Designing a minibinder against a DUF4864 domain-containing protein

The target, from Granulosicoccus antarcticus: MANSTQLWLAIPTITGLARFLLKTATGNTLALLIVLASTMAYSQTSLASSRIIEPNENFTPQQVVQIVVDSLKHNDADNDAGIATVFRFASPANKISTGPLNRFRAMIKKGFPDMLNHSNARYEAMKVSGNTAIQAVWLMTHSGKEIGYAFQLSKQSGGQNANMWLTDRVIPLGIGKESGLRI

The starting binder, 70 residues long: MKKEFLKSFEKLIKKFEKKGVSKSLIKRIEKFGLNMVENLEGLEDDPEALQFLYNDAMDFARDLLIAEAA

Co-folded model of the target and the binder:
Amino acid sequence: MANSTQLWLAIPTITGLARFLLKTATGNTLALLIVLASTMAYSQTSLASSRIIEPNENFTPQQVVQIVVDSLKHNDADNDAGIATVFRFASPANKISTGPLNRFRAMIKKGFPDMLNHSNARYEAMKVSGNTAIQAVWLMTHSGKEIGYAFQLSKQSGGQNANMWLTDRVIPLGIGKESGLRI
Amino acid sequence: MKKEFLKSFEKLIKKFEKKGVSKSLIKRIEKFGLNMVENLEGLEDDPEALQFLYNDAMDFARDLLIAEAA
Repeated sequence: MANSTQLWLAIPTITGLARFLLKTATGNTLALLIVLASTMAYSQTSLASSRIIEPNENFTPQQVVQIVVDSLKHNDADNDAGIATVFRFASPANKISTGPLNRFRAMIKKGFPDMLNHSNARYEAMKVSGNTAIQAVWLMTHSGKEIGYAFQLSKQSGGQNANMWLTDRVIPLGIGKESGLRI
Repeated sequence: MKKEFLKSFEKLIKKFEKKGVSKSLIKRIEKFGLNMVENLEGLEDDPEALQFLYNDAMDFARDLLIAEAA
């Protein structure tokens, strides 16, 4: 009777896709399933890779500041993955004073809250002197204020971080260019 | 810790005032010091971090004053 056709149509999700593949061809069906599995694996791998940015010697000091500022801008307060990225780019000397990560998270939220989820960033020219660098970045806050921060970096001389640019200090410069400190 | 920072910071400012650093920079450095105290008030329960950040602020202000005096 008509019941077998209705059952086929009445189970449309995974079963419907499986029946469609069986109708097309045996050889083509296997190739199609392999392609679908490959795309799902690539998508998961890409998502995992995009969440973790590690310091390395190929980043310029300008790129390090951009990574840190972007990580603070896009920080999700539920997991603080942005703050965790900032901490990974902190120098060993900085980490000794501000770590471990949970203590660093509290320090950022209590002492530097206006850096989190800022709406825009304006970068001044970086000054590089040998193995040190400094850059002022002006962040637009949620309240519409522009607050300056000086990012001080050094190129590491040895250890596991040799030749990497890392953040030594972040100094609040104050509100607006006219009332804040200039560097 | 706040009291000691402000005292040391004031001494730093007076030293460079005597050296003839511009009044504009002196006013900005004074405001920077007060703003630092305000920003770090939430860190009173972490005196090691607080002292580290106060030392950073002191060193930064000193470097700017030295550069201006040169």

The site spans helical target residues, including N94, S97, R103, M107 and K110, and strand residues, including A150, R169, I171 and P172. The binder faces it with its second and third helices and the loop between them. All structures and outcomes here are computed, with none measured in a lab. Each variant is compared with the parent sequence, the best design up to that point.

Is it true that F32E would leave binding to the target unaffected? Prediction: No, binding would drop sharply. Binder F32, in helix 2, rests against target I171 and L181, and the variant has no reliable modelled placement. A carboxylate is probably costly against these nonpolar side chains.

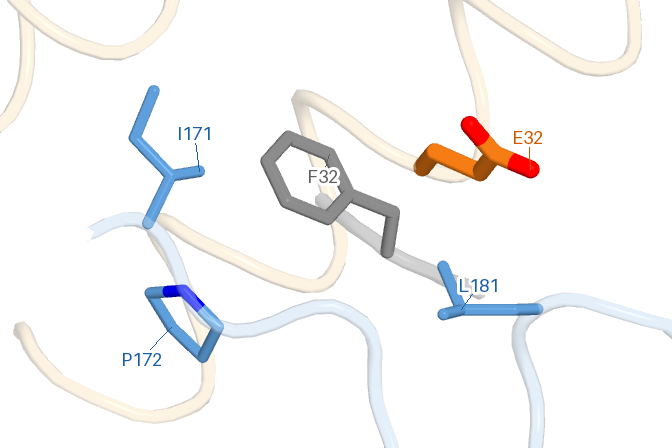
F32E beside target I171, P172 and L181, with the old side chain gray, the new one orange and the target's residues blue. Here and below, any dashes link polar atoms that lie close in one sampled model; a bond that most other predictions lack is treated as absent in the text.

Does the D56Y variant hold on to the target more tightly? Prediction: Seemingly not; its grip loosens greatly. Binder D56, in helix 3, forms a salt bridge with target R169. Tyrosine removes the charge and adds bulk, either of which could explain why no clear binding mode emerges.

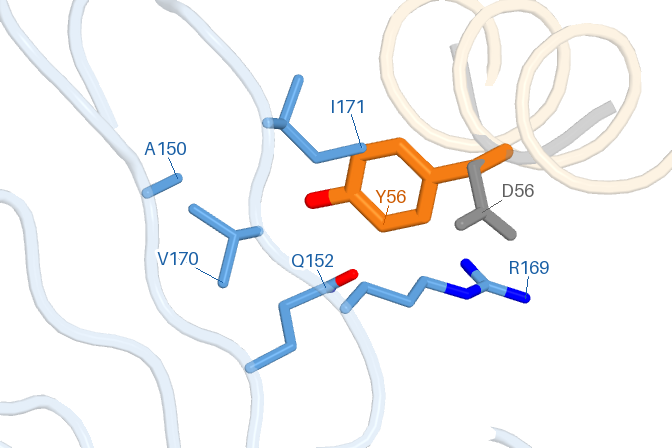
D56Y, overlaid on the parent's pose, near target A150, Q152, R169 and I171.

Is the E48S variant a weaker or stronger partner for the target? Prediction: Much weaker, it appears. Binder E48, in helix 3, pairs with target R103, and with serine the complex becomes uncertain. Losing that salt bridge may contribute, as may serine's poorer fit to a helix.

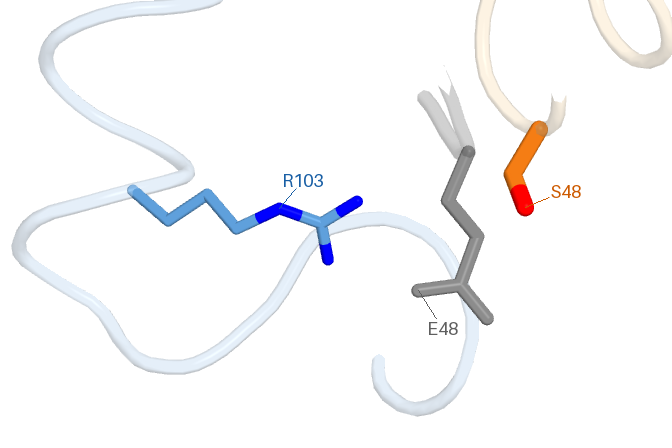
E48S, overlaid on the parent's pose, near target R103.

How would binding shift if the binder took on R28E? Prediction: It would likely weaken a great deal. Binder R28, in helix 2, hydrogen bonds to the target backbone at K177, E178 and G180. Glutamate would relieve a like-charge approach to target R182, but it cannot donate those bonds, which may be why the variant finds no settled position.

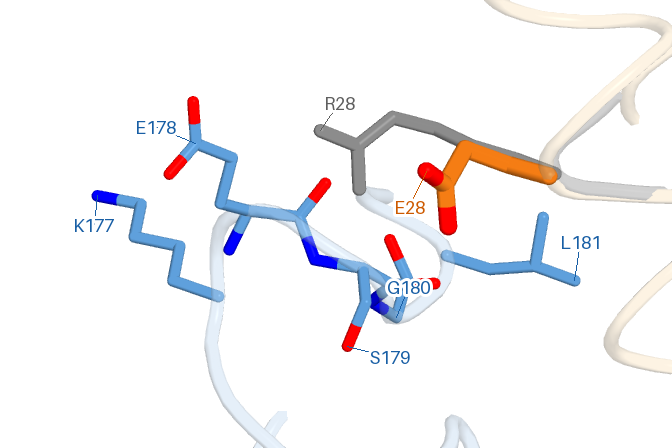
R28E, overlaid on the parent's pose, beside target K177 through L181.

What does L43R mean for binding? Prediction: Decline, and a steep one. Binder L43, in helix 2, lies against target M107 and K110. The variant cannot be placed reliably, plausibly because arginine brings charge to a nonpolar contact beside an already positive lysine.

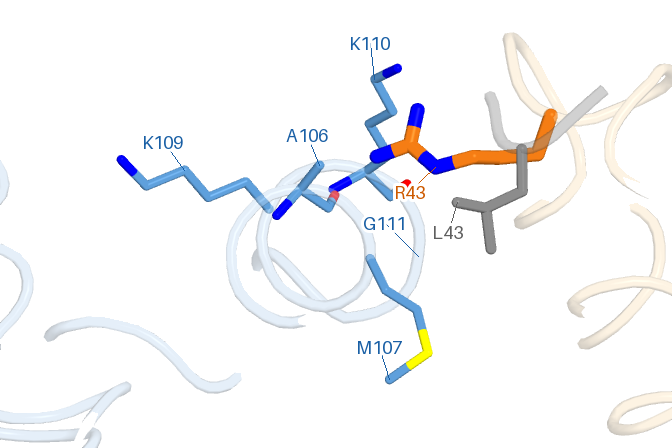
L43R, overlaid on the parent's pose, near target M107, K109, K110 and G111.

Is it true that F32M/Q51K/F52R would leave binding unaffected? Prediction: No, binding would rise. In helix 3, binder F52 only leaned on target S97 and T98, whereas R52 hydrogen bonds to N94, S97 and the backbone of D168. Binder M32 stays nonpolar, trading target I171 for L173 while keeping L181, and position 51 makes no lasting contact before or after. Arginine seems well suited to its polar surroundings, but the changes arrive together, so none can claim the gain. This variant becomes the parent sequence.

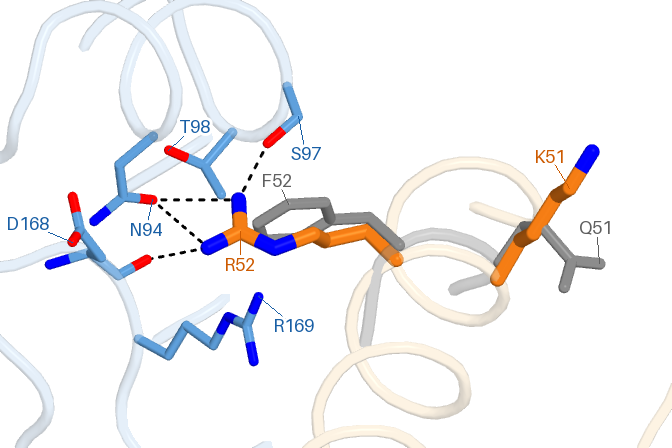
F52R and Q51K, with target N94, S97, T98, D168 and R169.

Does the F60M variant hold on more tightly? Prediction: Seemingly not; its grip loosens markedly. The ring of binder F60, in helix 3, meets target I134, A150, I171, L173 and I183. Methionine keeps only A150 and I171, and binder R52 loses its bond to target N94, although helix 2 gains some contacts. This patch appears to need a broad side chain.

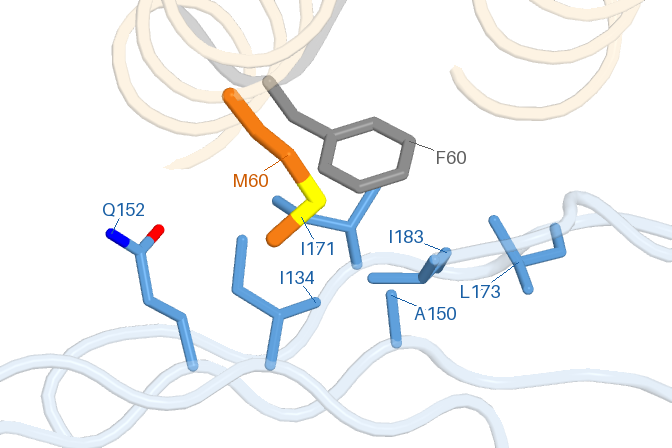
F60M among target I134, A150, I171, L173 and I183.

Is the M32R/L40M variant a weaker or stronger partner? Prediction: Far weaker, it appears. Binder M32 touches target L173 and L181, while binder L40, also in helix 2, just grazes G111. No dependable complex results. Charge at position 32 is a reasonable suspect, given F32E, but L40M may contribute.

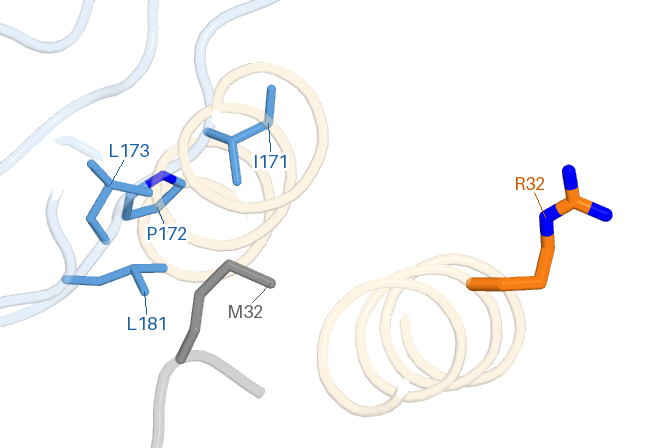
M32R, overlaid on the parent's pose, near target I171, P172, L173 and L181.

How would binding shift with F60K? Prediction: It would likely weaken severely. Lysine replaces the ring that covers the nonpolar patch around target A150 and I171, and the binder's placement becomes uncertain. It probably both underfills the patch and buries a charge there.

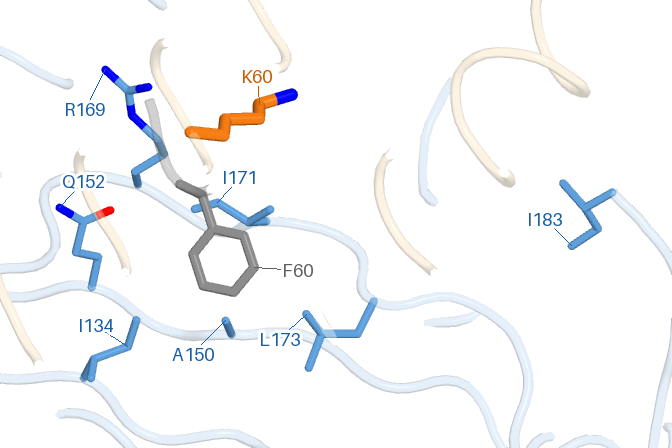
F60K with target I134, A150, R169, I171, L173 and I183.

What does D46E/A49G/L64G mean for binding? Prediction: Decline, by a wide margin. In the parent sequence, the binder's loop residue D46 pairs with target R103, A49 sits against M107, and L64 brushes L181 and I183. The variant has no well-defined binding mode. The glycines strip away nonpolar surface and could destabilize helix 3, though the longer acid at 46 cannot be cleared of blame.

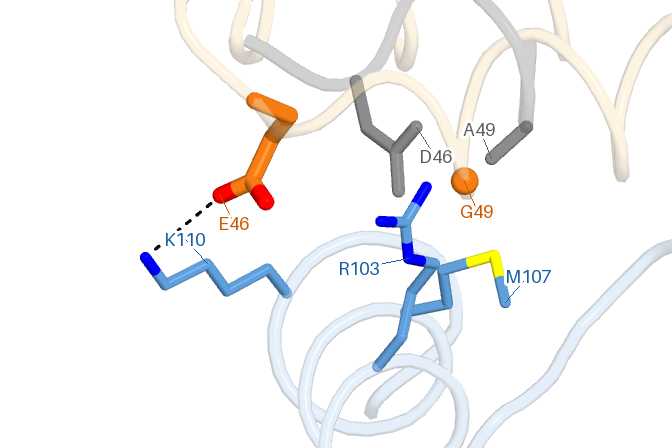
A49G and D46E, with target R103, M107 and K110.

Is it true that E48M would leave binding unaffected? Prediction: No, binding would drop. In this parent sequence, binder E48 only skims target R103, and methionine does the same. Elsewhere, binder N39 gains contacts with target G111 and P172, while M32 loses L173 and L181 and F60 loses I183. The contacts at position 48 itself do not explain the drop.

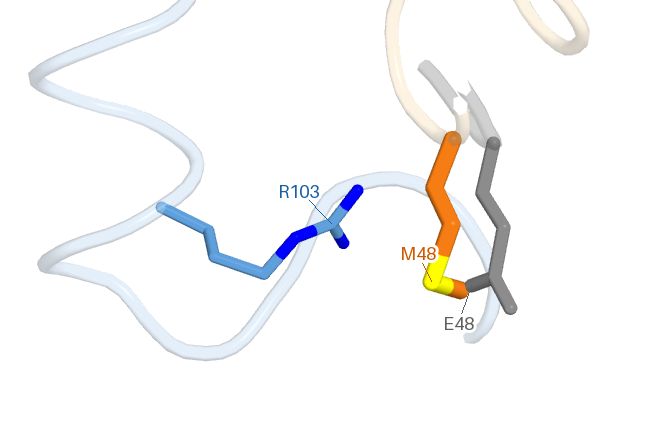
E48M near target R103.

Does the N35Q variant hold on more tightly? Prediction: Seemingly yes. Binder N35, in helix 2, touches target G174, and the longer glutamine also reaches I147. Binder R28 gains hydrogen bonds to the target backbone at L173 and I175, and N39 to that of G111. Some contacts go, including the salt bridge from binder D59 to target R169. The extra reach may seat helix 2 better, and this variant becomes the parent sequence.

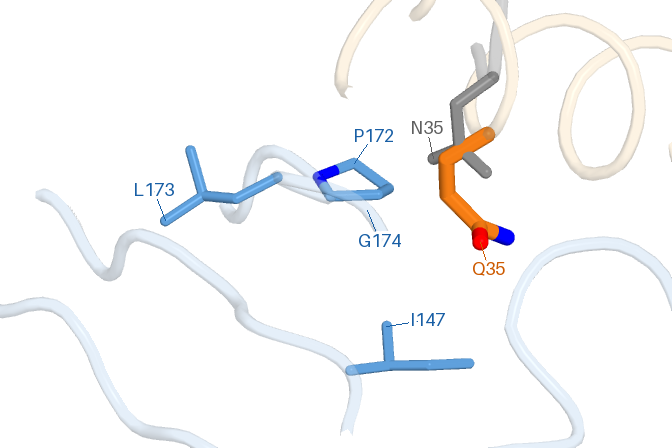
N35Q with target I147, P172, L173 and G174.

With Q35 in place, is the F60M variant a weaker or stronger partner? Prediction: Much weaker, it appears. Binder F60 here covers target I134, A150, I171 and L173, and with methionine no trustworthy arrangement is found. Again, a slim, flexible chain seems a poor substitute for the ring.

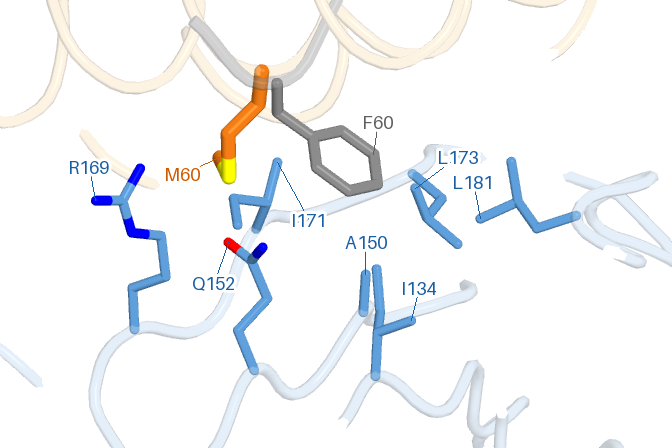
F60M, overlaid on the parent's pose, near target I134, A150, I171 and L173.

How would binding shift if the binder took on M36V/L50A? Prediction: It would probably strengthen. Binder V36, in helix 2, keeps methionine's contact with target P172, and position 50, in helix 3, has no persistent contact either way. Binder L53 now reaches P172 too, while R28 leaves target S179. Smaller side chains may let the helices settle around the proline, but neither change is tested alone. This variant becomes the parent sequence.

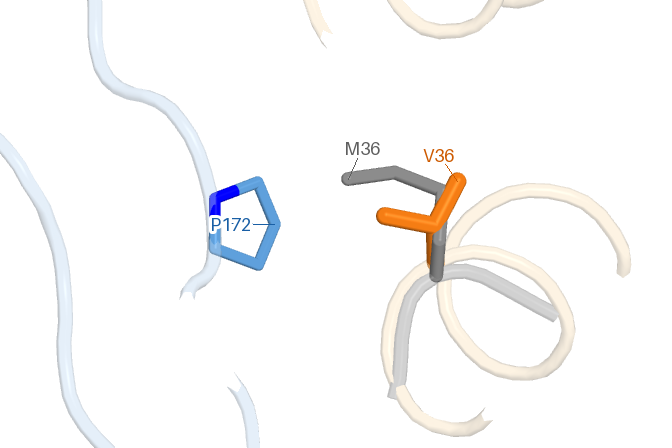
M36V beside target P172, with the old binder overlaid on the new pose.

What does E48L mean for binding? Prediction: None, or close to it. Leucine, like the glutamate before it, hardly meets target R103, and binder R52 rests less closely on target S97. The charge at 48 seems dispensable here, though the contacts do not say why leucine is tolerated when methionine was not. The parent sequence keeps E48.

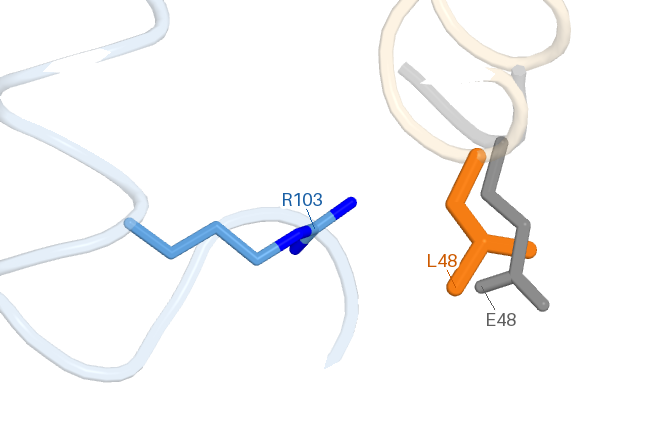
E48L near target R103.

Is it true that N39D/D46E/F60I would leave binding unaffected? Prediction: No, binding would drop heavily. Binder N39, in helix 2, bonds to the backbone of target G111 and touches P172, D46 pairs with R103, and F60 covers the nonpolar patch. The variant's position is unresolved. Aspartate lacks asparagine's hydrogen bond donor and isoleucine lacks the ring, but the effects of these changes cannot be separated.

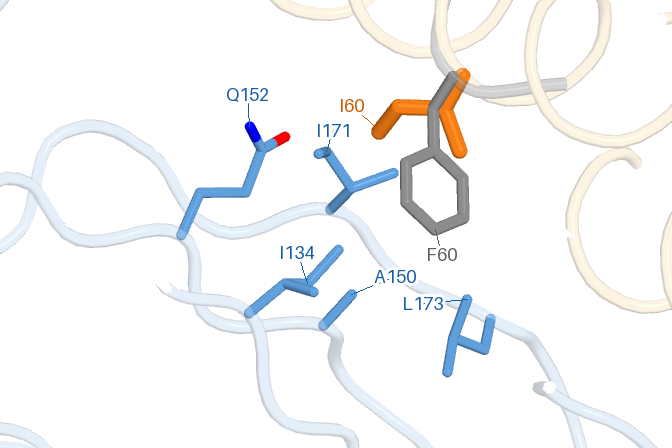
F60I, overlaid on the parent's pose, near target I134, A150, I171 and L173.

The best design overall carries F32M/N35Q/M36V/L50A/Q51K/F52R. It is predicted to bind far better than the starting binder, with a confidently modelled interface.

Its sequence: MKKEFLKSFEKLIKKFEKKGVSKSLIKRIEKMGLQVVENLEGLEDDPEAAKRLYNDAMDFARDLLIAEAA

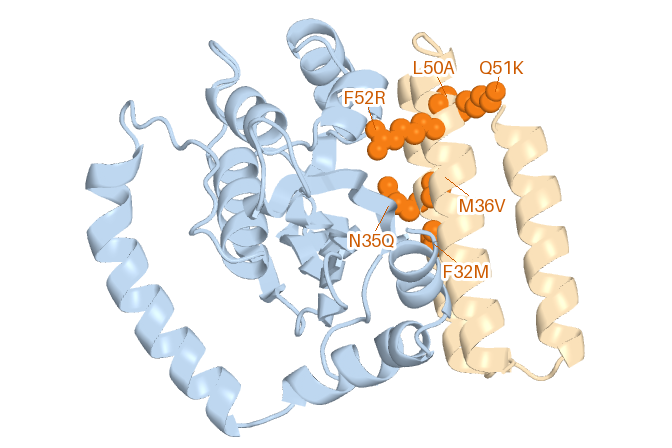
The final complex, with the target pale blue, the binder pale orange and the side chains that differ from the start as orange spheres.

For this target, the predictions favor a nonpolar center with polar partners around it. At the center, they favor phenylalanine at binder position 60 over target I134, A150, I171 and L173. Nonpolar side chains also suit binder 32 near target L173, 36 and 53 near P172, and 43 and 49 near M107. Glutamine at 35 is favored for its reach to target I147.

Around that center, the best model has binder N39 bonding to the target's G111 backbone, and R52 to N94, S97 and the D168 backbone. Binder aspartates 45, 46 and 56 pair with target K110, R103 and R169, respectively. The predictions argue against replacing F60, putting charge at 32 or 43, reversing the charge at 28, or placing tyrosine at 56. Serine and methionine at 48 also fare poorly, and glycines in helix 3 are suspect, although they appear only alongside another change.